Q: What is the target?

A: It is a bacterial DUF3168 domain-containing protein, possibly just one domain of it.

Q: These are the starting sequences.

Target: MIRNVPLTAVQAAVYKALSSNIRGYNVYDDSTPFEDGELVDSRYLVIGETTGKPSSAKRDCPVWEVTVNINAFSNYHGKKELDEMLDDIVQVLTGSAELEQIEIAGYYFHGLEIDMVEAFKEEYEDGTVWQHGVVRVIVKVEQKEM

Minibinder, 72 residues: MSERERRRLERARRIAEKIAKKALKAGVTPEEVRAAIEKLERRVREEPESDVVSFMPEFAADLARLAKEKRQ

Computed backbone of the complex, before any changes:
Amino acid sequence: MIRNVPLTAVQAAVYKALSSNIRGYNVYDDSTPFEDGELVDSRYLVIGETTGKPSSAKRDCPVWEVTVNINAFSNYHGKKELDEMLDDIVQVLTGSAELEQIEIAGYYFHGLEIDMVEAFKEEYEDGTVWQHGVVRVIVKVEQKEM
Amino acid sequence: MSERERRRLERARRIAEKIAKKALKAGVTPEEVRAAIEKLERRVREEPESDVVSFMPEFAADLARLAKEKRQ
């Protein structure tokens, strides 16, 4: 029986894994690095849209596939910095030690897969350019018995 | 409007309002903030497959430019 949805718990766990293990730039959950009238980071991550789907193959099994988009932004002229950031995300989320440390309140963690990695250039009206990458992960979780 | 479209716009507004509060403290006028938010909302509607965070660097850069103009 489904009693809770895992979206917040999974998002928090992904945020903690990234923010605890990535060095050199910040991870944001629901914000942008705008301070004192300036965009203060030249590169950063934002946890994007998080969605969940119960397993359709197990009507009575409270198993979820939770999709989390991790967005990387870099204003470096070229793709090198963004590509390094995408590598960082994948390495943190698929490393054995980091996976063993993932705790999701109220759920058993079953695994994490990289679903898609994508990169593109964002060109804005003022002529600035940001490299934008997306790592989409699927996190499988099972509701704990109550 | 679909429920998904509504939720996307609501999330974009929440993020934008946090940035807008900081822009107002930096001297950007309410009218300028309103215009930037209207532009952001148009972008969100025009690209329904994109995560709303994709538009935030442009939104923040617009407000930063306006804030810099107030300091001159």
């Amino acid at each position: 029986m489904i009693r809770n949805v895992p979206l917040t718990a999974v998002q928090a766990a992904v945020y903690k894994a990234l923010s605890s293990n990535i060095r050199g730039y910040n991870v944001y959950d629901d914000s942008t690095p705008f301070e004192d009238g300036e965009l203060v980071d030249s590169r950063y991550l934002v946890i994007g849209e998080t969605t969940g789907k119960p397993s359709s193959a197990k009507r009575d099994c409270p198993v979820w596939e939770v999709t989390v988009n991790i967005n990387a932004f870099s204003n470096y002229h070229g793709k090198k910095e963004l590509d390094e950031m995408l590598d960082d995300i994948v390495q943190v989320l698929t490393g054995s030690a980091e996976l063993e440390q993932i705790e999701i309140a109220g759920y058993y963690f079953h695994g994490l897969e990289i679903d898609m990695v994508e990169a593109f250039k964002e060109e804005y009206e003022d002529g600035t350019v940001w490299q934008h990458g997306v790592v989409r992960v699927i996190v499988k979780v099972e509701q704990k018995e109550m | 409007m679909s429920e998904r479209e509504r939720r996307r716009l609501e999330r974009a507004r929440r993020i934008a309002e946090k940035i807008a509060k900081k822009a107002l403290k930096a001297g950007v006028t309410p009218e300028e903030v309103r215009a930037a938010i209207e532009k952001l909302e148009r972008r969100v509607r025009e690209e329904p497959e994109s995560d709303v965070v994709s538009f935030m660097p442009e939104f923040a850069a617009d407000l930063a430019r306006l804030a810099k103009e107030k300091r001159q």

Where does the binder sit?

A: The site spans target strands bearing V46, F73, Y124 and W130, and an acidic loop from D29 to L39 that includes F34. The binder meets it mainly through helices 1 and 3. All structures and outcomes here are computed predictions, with no binding measurements behind them.

Q: Each trial is compared with the parent sequence, the best design so far. What does A60->F do?

A: A60, in helix 3, only grazes target T32, F34 and L39. The variant ranks about the same, so the parent sequence stays. Phenylalanine packs against those residues and P33, but the added contact brings no clear benefit.

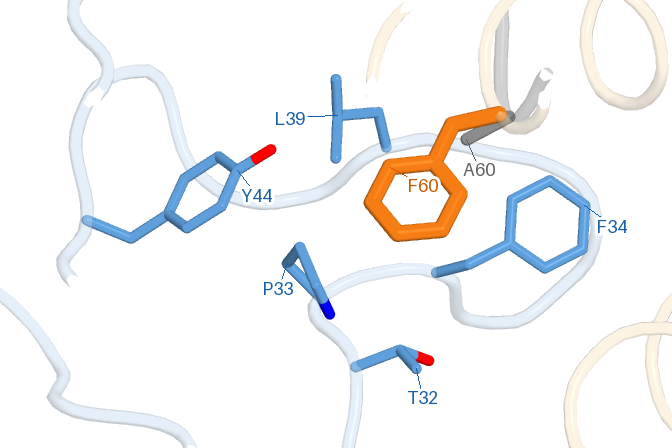
A60->F beside target T32, P33, F34 and L39, with the old side chain gray, the new one orange and target residues blue. These views use one predicted model apiece and draw its polar contacts as dashes; the description keeps to bonds found in a majority of the models.

Q: What about D51->L with L63->A?

A: D51, in a loop, hydrogen-bonds to the backbone of target E49, while L63 in helix 3 rests on target F34. The pair ranks far lower, with no reliable placement of the binder. Losing either the hydrogen bond or the nonpolar packing could be responsible.

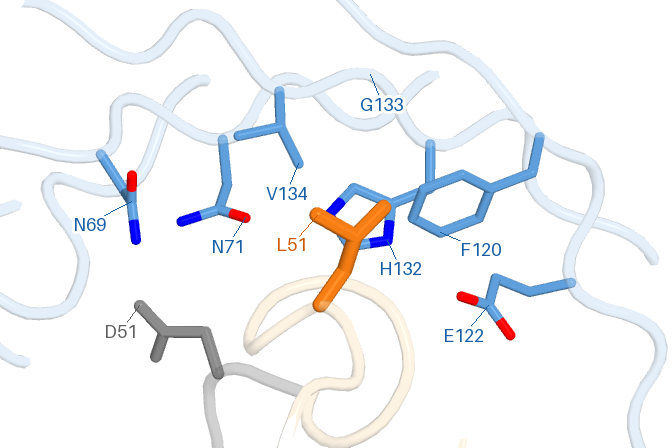
D51->L, overlaid on the parent sequence's pose, near target N69, N71 and H132.

Q: And E58->D?

A: E58, in helix 3, lies against target Y124, near the like-charged E125. Aspartate ranks lower and leaves the binding mode uncertain. Its shorter side chain may keep the repulsion while reaching the ring less well.

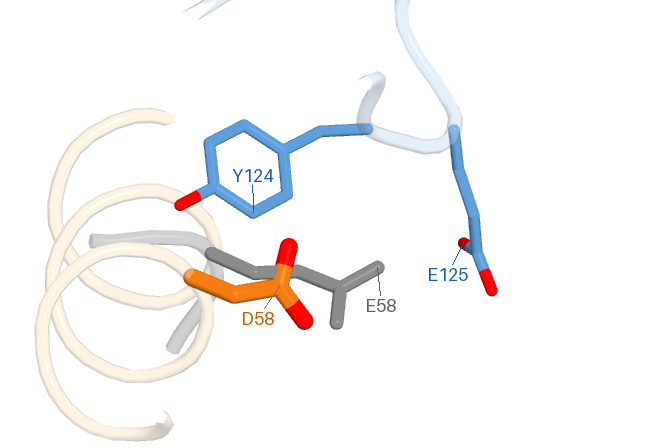
E58->D with target Y124 and E125.

Q: How does P57->F fare?

A: P57, in helix 3, contacts target F73, Y124 and W130. This substitution ranks far higher and enters the parent sequence. Phenylalanine keeps those partners and adds target L39, probably filling the aromatic patch better. Elsewhere, binder R8, R11 and R14 gain polar contacts, while K39 and R71 lose salt bridges and E58 leaves target Y124.

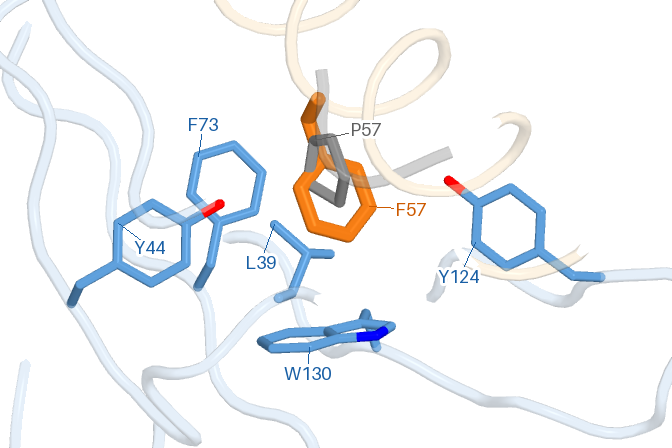
P57->F among target L39, Y44, F73, Y124 and W130.

Q: What happens with R14->L and A64->L?

A: R14, in helix 1, forms a salt bridge with target D30, and A64 in helix 3 sits against target E38. The design ranks far lower, and its pose is unresolved. A lost charge pair or crowding at position 64 could explain this.

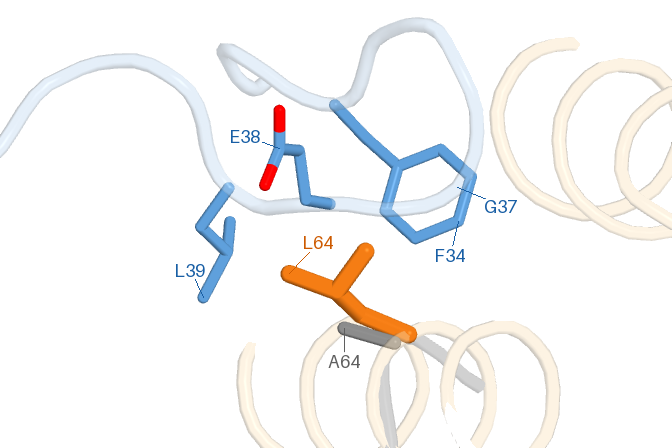
A64->L, overlaid on the parent sequence's pose, near target F34, G37, E38 and L39.

Q: And R11->Q with A64->M?

A: R11, in helix 1, hydrogen-bonds to the target backbone at D29 and I47 and pairs with D30; A64 touches target E38. Together the substitutions rank far lower. Glutamine merely brushes D30, methionine lies along target G37, E38 and L39, and binder I19 loses target T32. Removing arginine's network is a plausible cause, though methionine's bulk may contribute.

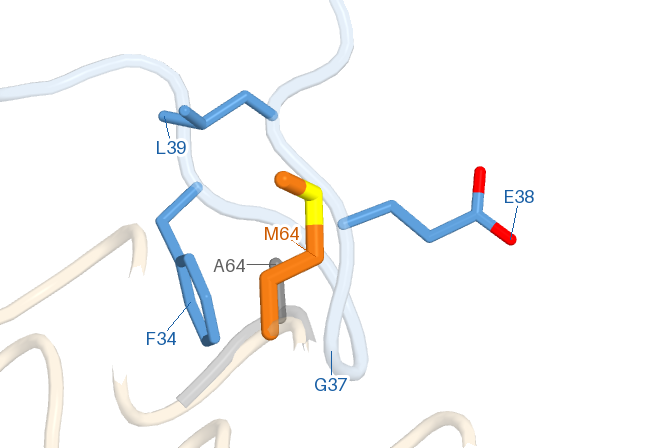
A64->M beside target F34, G37, E38 and L39.

Q: What comes of K18->N with K22->W?

A: Both lie in helix 1. K18 has only glancing contact with target D30, whereas K22 packs against target F34 and E35, bonding to the former's backbone and the latter's carboxylate. The result ranks far lower, without a dependable pose. K22 has more to lose, which makes it the likelier cause.

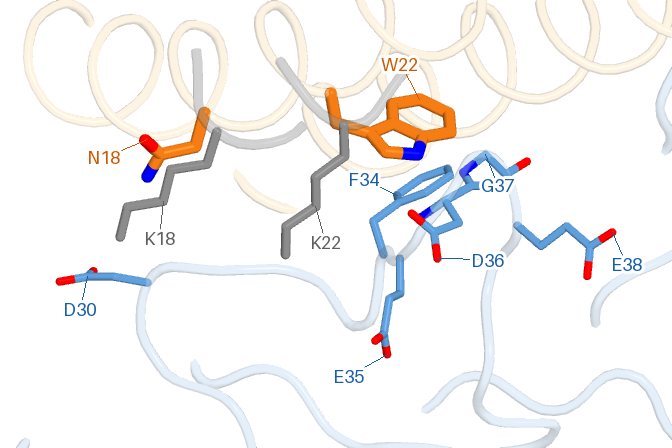
K22->W and K18->N with target D30, F34 and E35.

Q: What does S54->M do?

A: S54, in helix 3, scarcely reaches target H132. The ranking is essentially unchanged, and the substitution is not kept. Methionine contacts target E122 and H132, apparently to little advantage.

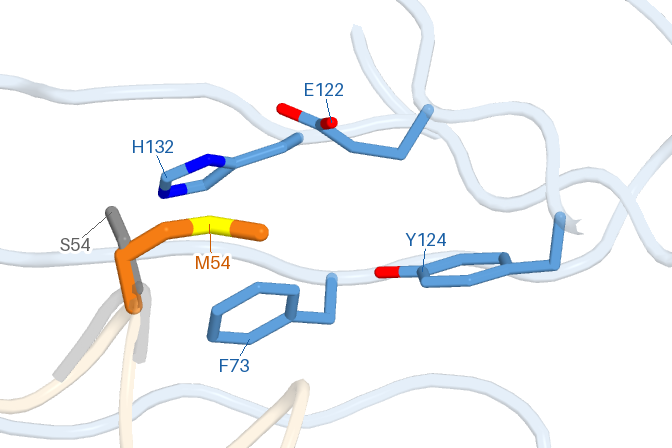
S54->M near target F73, E122, Y124 and H132.

Q: And V53->T?

A: V53, in helix 3, nestles against target V46, N71 and F73. Threonine ranks far lower. It keeps the same neighbours, so the likely cost is burying a hydroxyl on a largely nonpolar surface. Binder R11 also loses its bond to target D29, and binder I19 its contact with target T32.

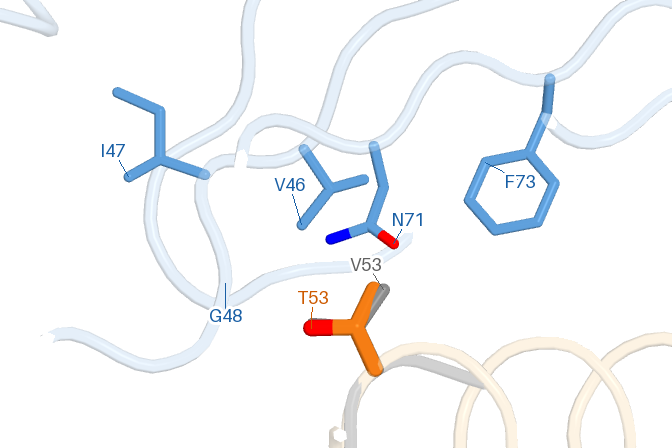
V53->T beside target V46, N71 and F73.

Q: What about S54->M together with A61->K?

A: S54 grazes target H132, and A61, also in helix 3, touches target Y124. This combination ranks higher, and both substitutions are carried forward. Methionine contacts target F73, E122 and H132. Lysine runs along target L39, Y124 and W130, forming a salt bridge with D126 and a hydrogen bond with T128. Since S54->M alone is neutral, lysine probably drives the gain, its hydrocarbon stem suiting the rings and its charged tip the polar rim.

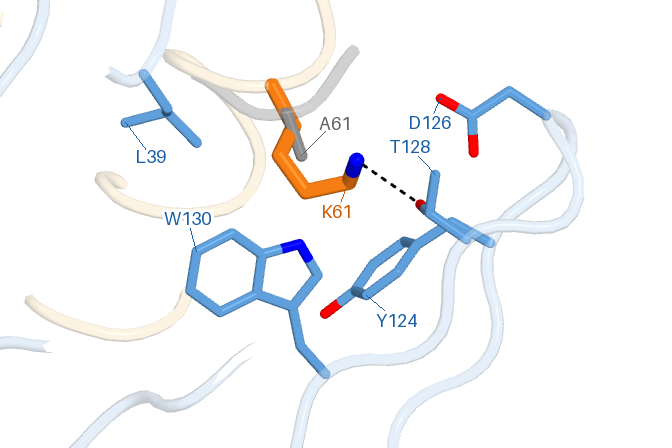
A61->K among target L39, Y124, D126, T128 and W130.

Q: How does A64->K fare?

A: A64 still rests on target E38. Lysine here ranks far lower, and no trustworthy pose emerges. Although the neighbouring acid would seem to welcome a positive charge, there may be too little room for a long side chain.

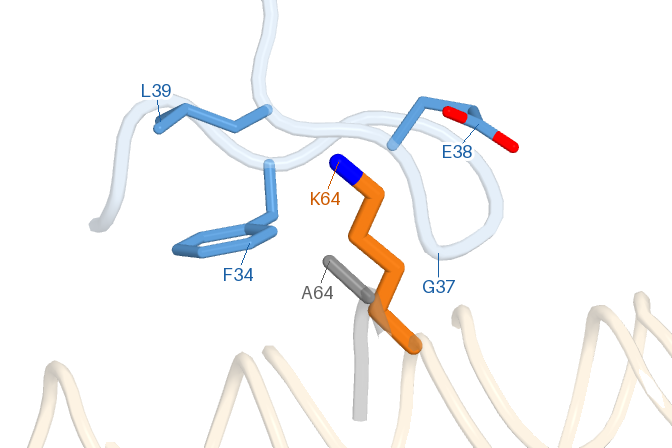
A64->K near target F34, G37, E38 and L39.

Q: And I15->K with D62->R?

A: I15, in helix 1, leans on target D30; D62, in helix 3, has no lasting target contact. The variant ranks far lower and cannot be placed with confidence. Lost isoleucine packing, or more positive charge on an already basic helix 1, might be responsible, but neither substitution is isolated.

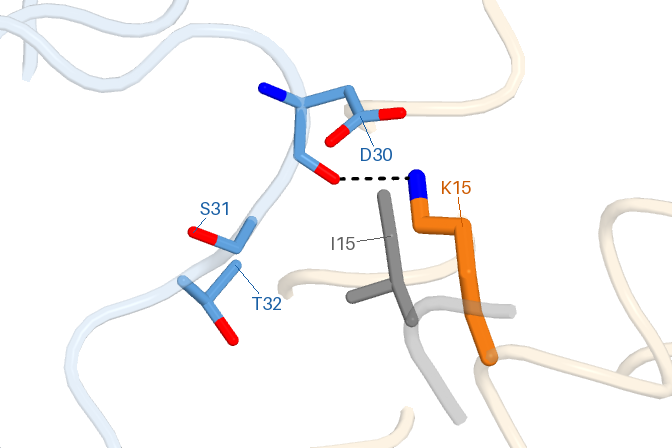
I15->K beside target D30, S31 and T32.

Q: What happens with R65->E and L66->A?

A: Neither of these helix 3 residues consistently touches the target. The pair ranks lower. Glutamate sits near target D126, alanine stays off the interface, and binder K61 loses contact with target W130. Charge repulsion is a reasonable explanation, and removing leucine might also loosen the binder's fold.

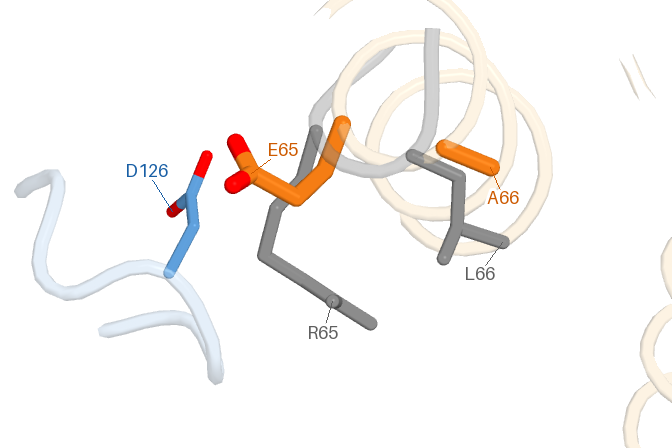
R65->E and L66->A with target D126.

Q: What about M56->V with A60->I?

A: M56, in helix 3, has no stable target partner, and A60 now touches target L39. The design ranks higher and becomes the parent sequence. Valine brushes target T32, while isoleucine packs against T32, F34 and L39, although binder R8, K18 and K22 give up contacts. A better fit against the loop is possible, but phenylalanine at 60 reaches those residues without benefit, so the credit cannot go to isoleucine alone.

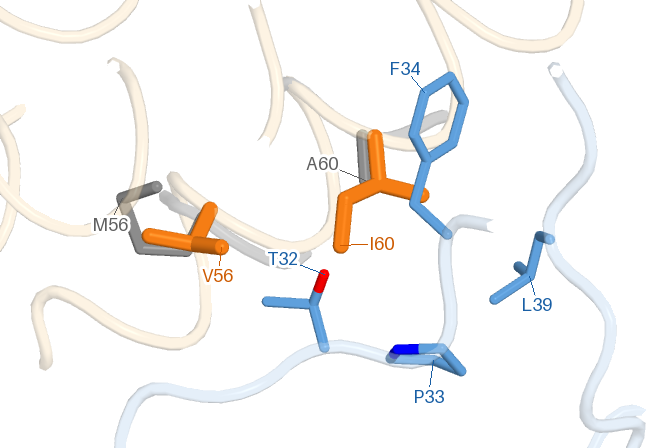
A60->I and M56->V beside target T32, P33, F34 and L39.

Q: And I19->V with I60->D?

A: I19, in helix 1, and I60 both contact target T32 and F34, with I60 also reaching L39. The variant ranks about level with the parent sequence, which is retained. Valine keeps only F34, while aspartate touches T32 and L39 and hydrogen-bonds to T32. That bond and regained helix 1 contacts may offset the lost packing, so position 60 need not be nonpolar.

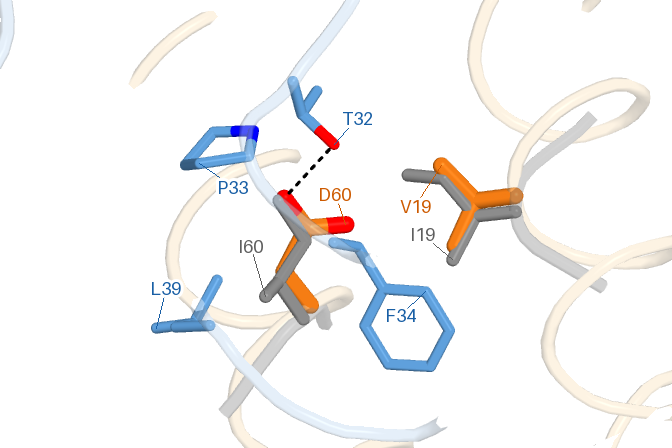
I60->D and I19->V near target T32, P33, F34 and L39.

Q: What comes of A23->L with R71->Y?

A: A23, in helix 1, sits against target F34, and R71, at the end of helix 3, pairs with target E38. This trial ranks far lower, leaving the pose in doubt. Leucine may crowd F34. The salt bridge seems a less likely cause, since the P57->F design does well without it.

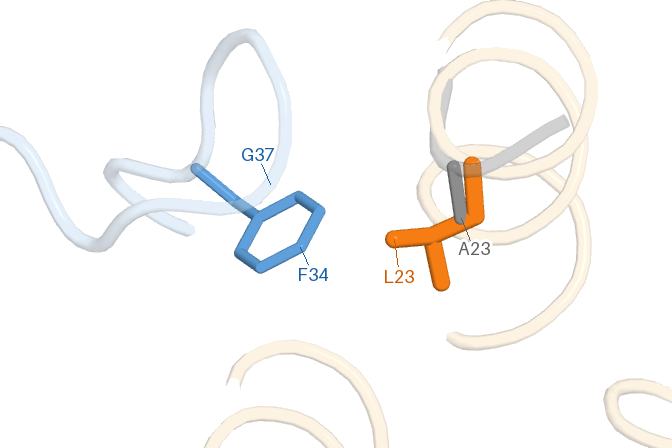
A23->L beside target F34 and G37.

Q: What does R11->D do?

A: R11 holds the target backbone at D29 and I47 and forms a salt bridge with D30. Reversing its charge ranks far lower. Aspartate makes no persistent target contact, and binder I15 also comes off D30. Binder R8 and K18 gain salt bridges, but these apparently cannot replace arginine's combination of charge pairing and backbone bonds.

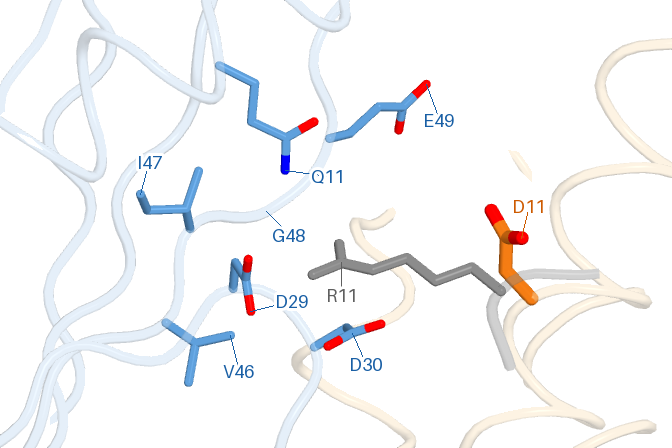
R11->D with target D29, D30, I47 and E49.

Q: And F57->P with A64->S?

A: F57 is surrounded by target L39, Y44, F73, Y124 and W130, while A64 touches target E38. The pair ranks far lower. Proline retains only F73 and Y124, serine hydrogen-bonds to the backbone of target G37, and binder I60 and L63 lose contacts with the loop. Given the earlier effect of P57->F, removing the ring probably explains much of the drop, though serine may add to it.

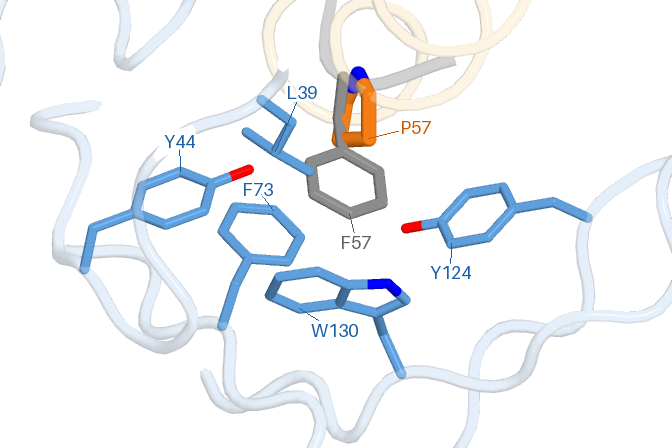
F57->P among target L39, Y44, F73, Y124 and W130.

Q: Which design is best overall?

A: It carries S54->M, M56->V, P57->F, A60->I and A61->K. It ranks far higher than the start, and its interface is predicted with confidence.

Its sequence is: MSERERRRLERARRIAEKIAKKALKAGVTPEEVRAAIEKLERRVREEPESDVVMFVFEFIKDLARLAKEKRQ

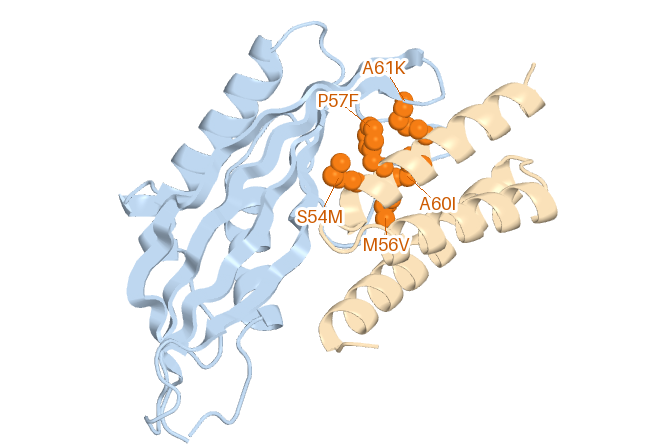
The final complex, with the target pale blue, the binder pale orange and side chains that differ from the start as orange spheres.

Q: What does this target want from a binder?

A: The predictions favor a nonpolar centre on binder helix 3, with phenylalanine at 57 in the target's aromatic patch and valine at 53 against its strands. Beside these, they favor lysine at 61 reaching target D126 and T128, at least alongside methionine at 54. On helix 1, arginine at 11 is preferred for engaging target D30 and the nearby backbone. Binder I15, K22, D51 and L63 also look worth keeping, though that evidence comes from paired substitutions. Position 60 accepts varied chemistry, with isoleucine doing well alongside valine at 56.

The predictions argue against a hydroxyl at 53, an acid at 11, proline at 57 and a shorter acid at 58, and less certainly against an acid at 65. They favor keeping alanine at 64, and probably at 23, where the binder lies close to the target loop. Even on this acidic site, added positive charge appears useful only where the side chain fits.